Side-chain swaps in a nanobody against bacterial 2-iminobutanoate/2-iminopropanoate deaminase

The target is bacterial 2-iminobutanoate/2-iminopropanoate deaminase: MSEKQVIGEPLVIDGRRLSLSRAVRAGDFVYLTGQVPMQDGAVMTKGAIEDQTRVVLDDITATLAVAGCTRDDVVKAMVWLTDRSDFPGFDLVYGEYFPNDPPARSAVVTDLLVDVRVEVEVVAYKPLARA

The starting nanobody, numbered sequentially rather than by an antibody scheme: QLQLVESGGGLVQPGGSLRLSCEASGFTLDNAPVYWYRQAPGKQRELVAFILGESFRIYADSVKGRFTISRDNAKNTVYLQMNSLRPEDTAIYYCVTAVEIRGRLKAYWGKGTPVTVSS

All structures and binding outcomes here are computed predictions, with no measurements behind them.

1. The first candidate swaps Phe50 to Trp in the binder's CDR2, and it is predicted to bind far less avidly than the starting design, our initial baseline. Phe50 rests against the target's Pro88, a typical pairing of an aromatic face with a proline ring. With Trp there is no reliable model of the complex, so I can only infer that the larger indole doesn't fit. Phe50 stays.

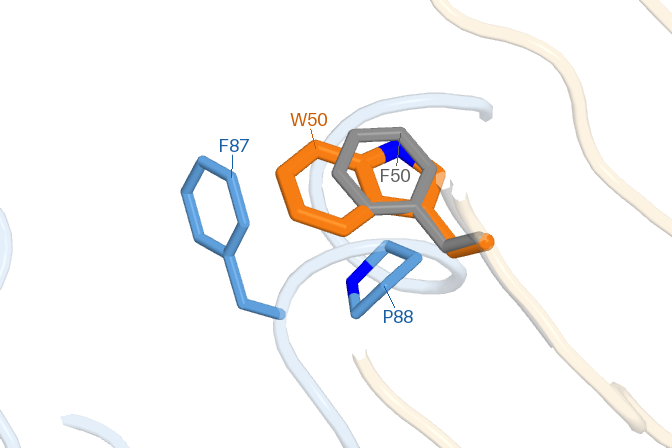
Phe50 to Trp, with the old side chain in gray, the new one in orange, and target residues Phe87 and Pro88 in blue. Here and below, any dashes link polar atoms that lie close in one sampled model; some don't hold up in repeat predictions, and the text doesn't count them.

2. Swapping Arg57 to Ile, also in CDR2, is predicted to strengthen the association relative to the baseline. Neither side chain touches the target consistently, and the binder's Arg104 loses its hydrogen bond to target Asn100 in this model, so the contacts don't explain the gain. Ile57 joins the baseline.

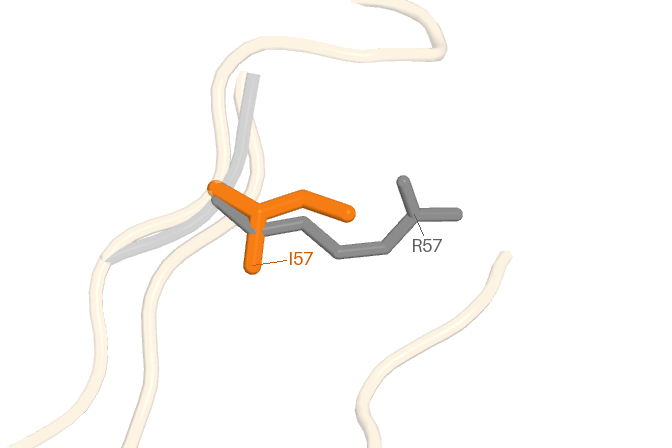
Arg57 to Ile, with no target residue near enough to show.

3. Ile58 to Tyr, next along CDR2, gives a large predicted loss of affinity. Ile58 sits against Ser85, Phe87 and Pro88 on a helical stretch of the target, while the Tyr variant cannot be placed with confidence. A long, rigid ring plausibly crowds a spot that suits a compact branched chain. Ile58 is kept.

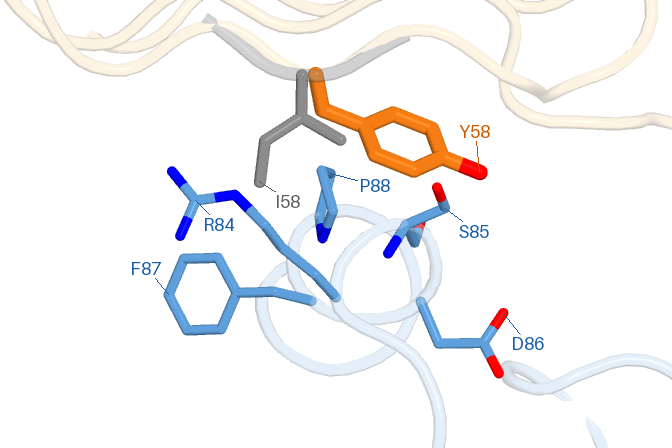
Ile58 to Tyr, laid onto the baseline's pose, beside target residues Arg84 through Pro88.

4. The candidate with Ala107 to His in CDR3 is predicted to bind more avidly than the baseline. Alanine only grazes the target's Leu92, whereas histidine reaches both Leu92 and Gly95, and the binder's framework Trp109 now meets Leu92 too. Glycine leaves room on a helix surface, and the larger side chain probably helps fill it. His107 is carried forward.

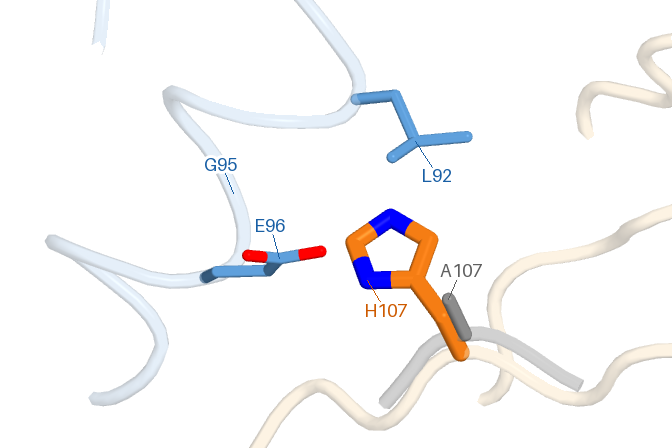
Ala107 to His, facing target Leu92, Gly95 and Glu96.

5. Relative to the baseline, Tyr35 to Ser in CDR1 is expected to weaken the association greatly. Tyrosine does two jobs, laying its ring against target Pro88 and Leu92 and hydrogen bonding to Asp91. Serine keeps only a faint touch on Pro88. The binder's Tyr37 and Val96 also lose their packing against target Glu50 and Leu92, respectively. A new backbone hydrogen bond between binder Gly103 and target Asp101 apparently cannot compensate, and Tyr35 stays.

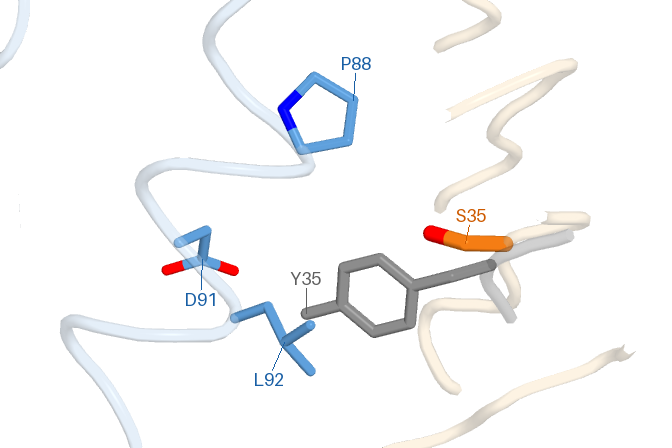
Tyr35 to Ser, with target Pro88, Asp91 and Leu92.

6. His107 to Gln comes out about even in predicted affinity. Glutamine gives up the contact with target Gly95, but still lies against Leu92 and adds a hydrogen bond to its backbone. That looks like a fair trade, suggesting that reaching this helix matters more than having a ring. The baseline keeps His107.

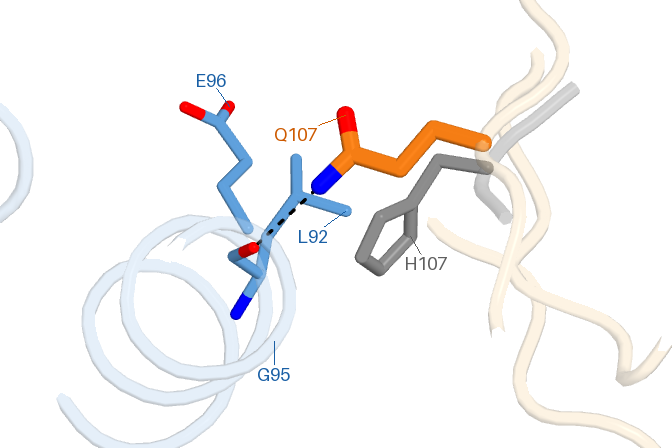
His107 to Gln, next to target Leu92, Gly95 and Glu96.

7. With Tyr35 to Leu, the nanobody is expected to bind far less avidly than the baseline. No trustworthy bound arrangement emerges. Leucine could in principle offer a greasy surface to target Pro88 and Leu92, but it is shorter than tyrosine and has no hydroxyl for Asp91. Hydrophobicity alone seems insufficient, and the swap is dropped.

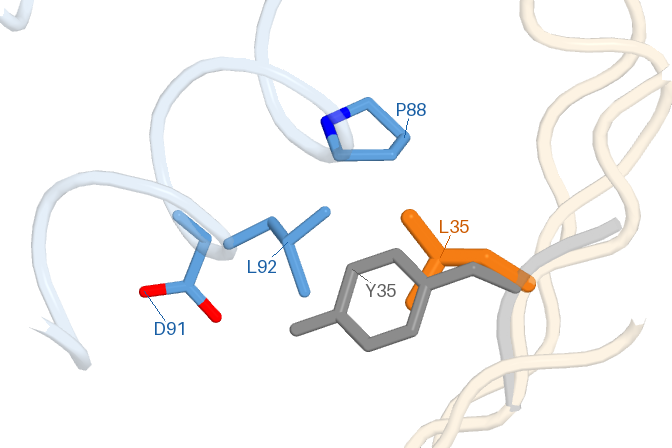
Tyr35 to Leu, near target Pro88, Asp91 and Leu92.

8. Ile58 to Phe sharply weakens the modelled association. In the current baseline, Ile58 touches target Arg84 as well as Ser85, Phe87 and Pro88, while the Phe candidate has no dependable bound geometry. Since Phe fares like Tyr, the ring is a likelier culprit than the hydroxyl. Ile58 remains.

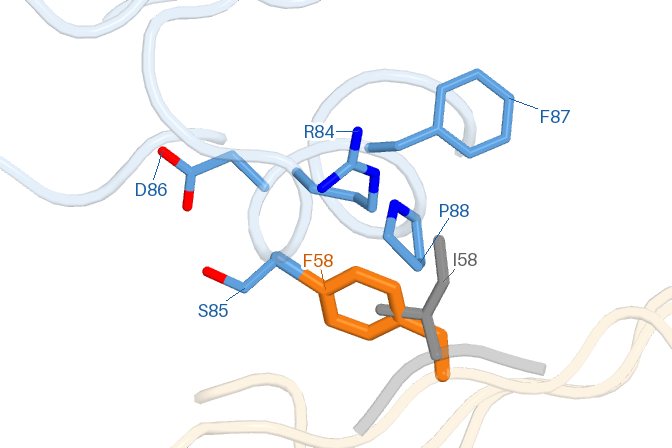
Ile58 to Phe, alongside target residues Arg84 through Pro88.

9. Ile57 to Val leaves predicted affinity about where it was. In the baseline model Ile57 just brushes target Arg84, and valine, one carbon smaller, makes no lasting contact. That marginal touch appears to count for little. Ile57 is retained.

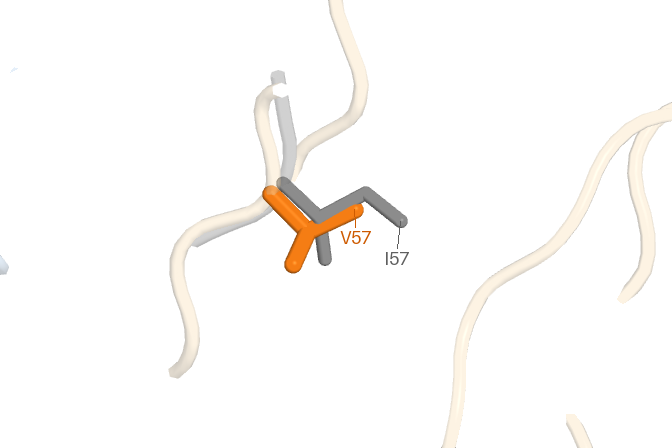
Ile57 to Val, with no target residue within drawing range.

10. The Ile58 to Glu candidate is predicted to bind less avidly than the baseline. Glutamate still meets target Arg84, Ser85 and Pro88 and forms a salt bridge with Arg84, and the backbone bond from binder Gly103 to target Asp101 appears. The contact with target Phe87 is gone, however. My reading is that the charge pair doesn't repay the lost hydrophobic packing and the cost of partly desolvating a carboxylate. The setback is smaller than with the aromatics, perhaps because Glu can flex, but Ile58 stays.

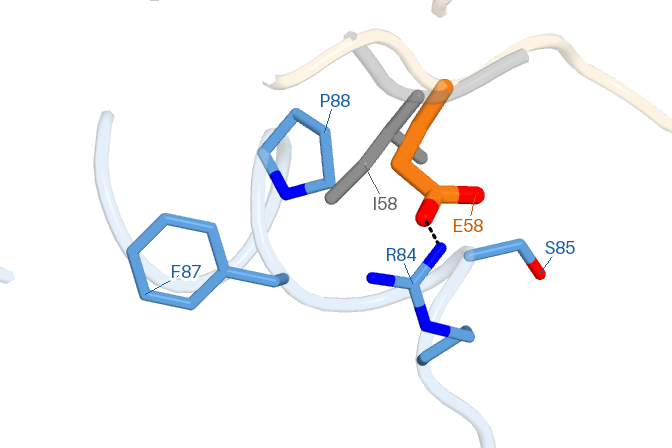
Ile58 to Glu, with target Arg84, Ser85, Phe87 and Pro88.

11. Against the baseline, Tyr35 to Val is predicted to weaken binding severely. The complex is too uncertain to read new contacts from. Valine is presumably too short to cover target Pro88 and Leu92 as the ring does, and its side chain cannot hydrogen bond to Asp91. Tyr35 is kept.

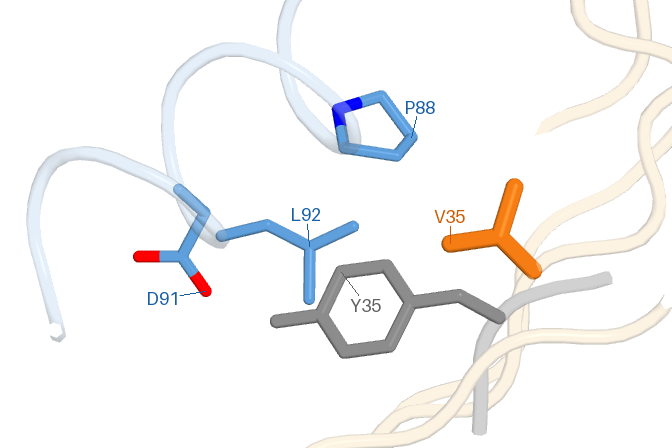
Tyr35 to Val, opposite target Pro88, Asp91 and Leu92.

12. Arg104 to Tyr in CDR3 yields rough parity in computed affinity. Arginine leans on Pro99 in a target loop and, in this baseline, hydrogen bonds to Asn100. Tyrosine packs against both without that bond, while binder Gly103 gains its backbone link to target Asp101. The positive charge therefore seems dispensable, but with no clear advantage to the swap, Arg104 stays.

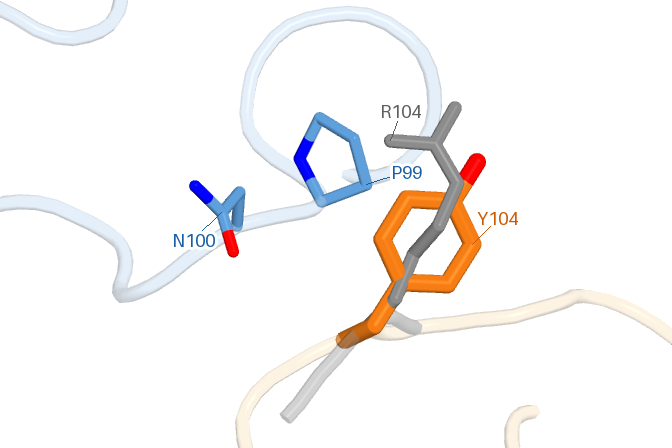
Arg104 to Tyr, beside target Pro99 and Asn100.

13. The Tyr35 to Ile candidate is expected to bind much less avidly than the baseline. As with Leu and Val, no convincing pose is found. All four replacements remove both the ring that covers target Pro88 and Leu92 and the hydroxyl that reaches Asp91, so we can't tell which loss matters more. The baseline is unchanged.

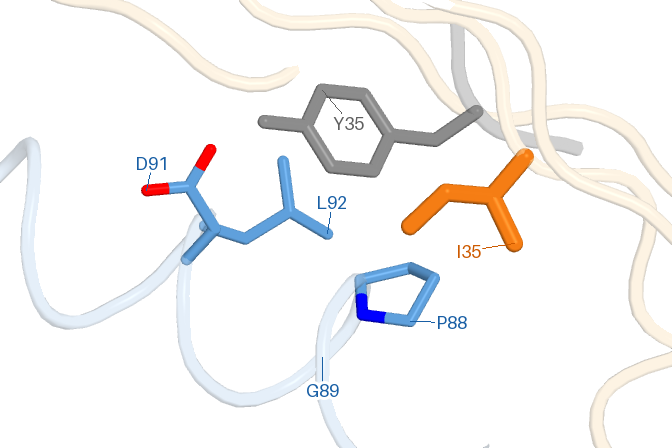
Tyr35 to Ile, with target Pro88, Gly89, Asp91 and Leu92.

14. Swapping the binder's Glu100 to Met in CDR3 strengthens the predicted association. Glutamate has no stable partner on the target, whereas methionine settles against Pro102, and binder Gly103 makes its backbone hydrogen bond with target Asp101. A flexible nonpolar chain suits a proline ring, and removing a negative charge near Asp101 may also help. The Gly103 bond turns up in neutral and losing candidates too, so it is unlikely to be the whole explanation. Met100 joins the baseline.

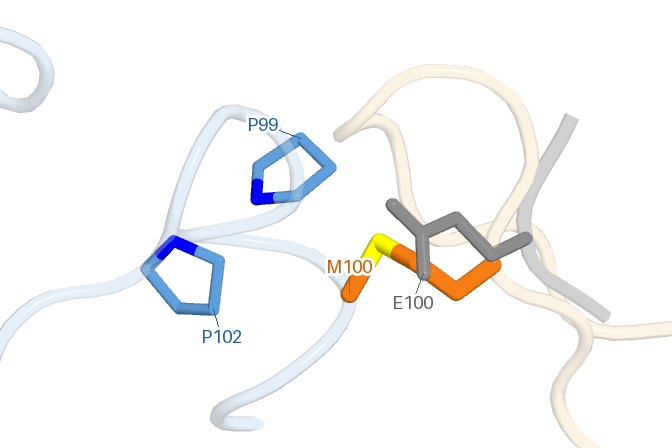
Glu100 to Met, near target Pro99 and Pro102.

15. Tyr59 to Leu in CDR2 makes little difference to predicted affinity. Either side chain only skims target Ser85, which fits a peripheral position that contributes little directly. Tyr59 is kept.

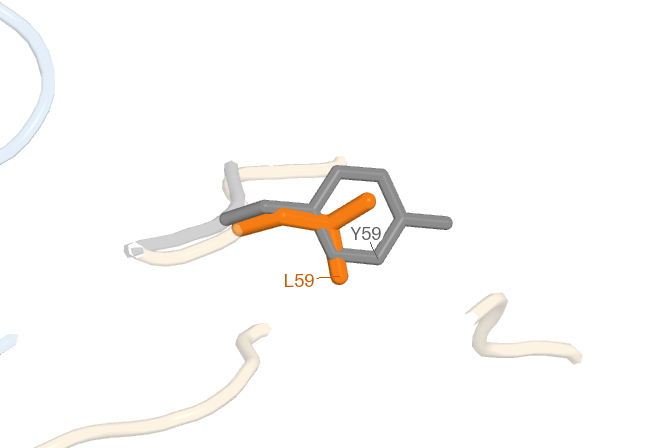
Tyr59 to Leu, with no target residue close enough to draw.

The best design overall is candidate 14, which combines Arg57 to Ile, Ala107 to His and Glu100 to Met. It is predicted to bind far better than the start, though confidence in its modelled interface is only moderate.

Its sequence is: QLQLVESGGGLVQPGGSLRLSCEASGFTLDNAPVYWYRQAPGKQRELVAFILGESFIIYADSVKGRFTISRDNAKNTVYLQMNSLRPEDTAIYYCVTAVMIRGRLKHYWGKGTPVTVSS

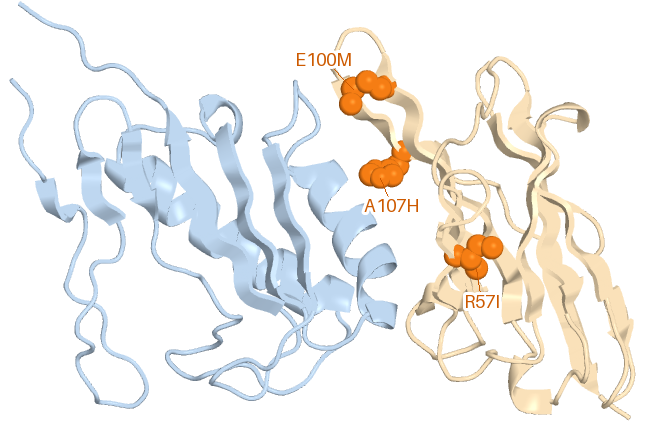
The whole final complex, with the target in pale blue, the binder in pale orange, and the swapped side chains Ile57, Met100 and His107 as orange spheres.

So what does this target want? The predictions favor a close fit over its helical surface around Phe87, Pro88, Asp91 and Leu92. On the binder, that means Tyr at 35 for packing plus a hydrogen bond, Phe at 50 against Pro88, and a compact hydrophobic Ile at 58. Framework residues Tyr37 and Gln44 add hydrogen bonds to target Glu50 and Asp51, though no swap tests their importance.

Around that core, the models favor CDR3 side chains that reach the target: His or Gln at 107 for Leu92, and Met at 100 for Pro102. Binder position 57 does well with Ile or Val in place of Arg, for reasons the contacts leave open, while 104 accepts Arg or Tyr and 59 accepts Tyr or Leu. The predictions argue against small or aliphatic residues at 35, Trp at 50, and aromatics at 58, and against Glu at 58 even though it offers a salt bridge.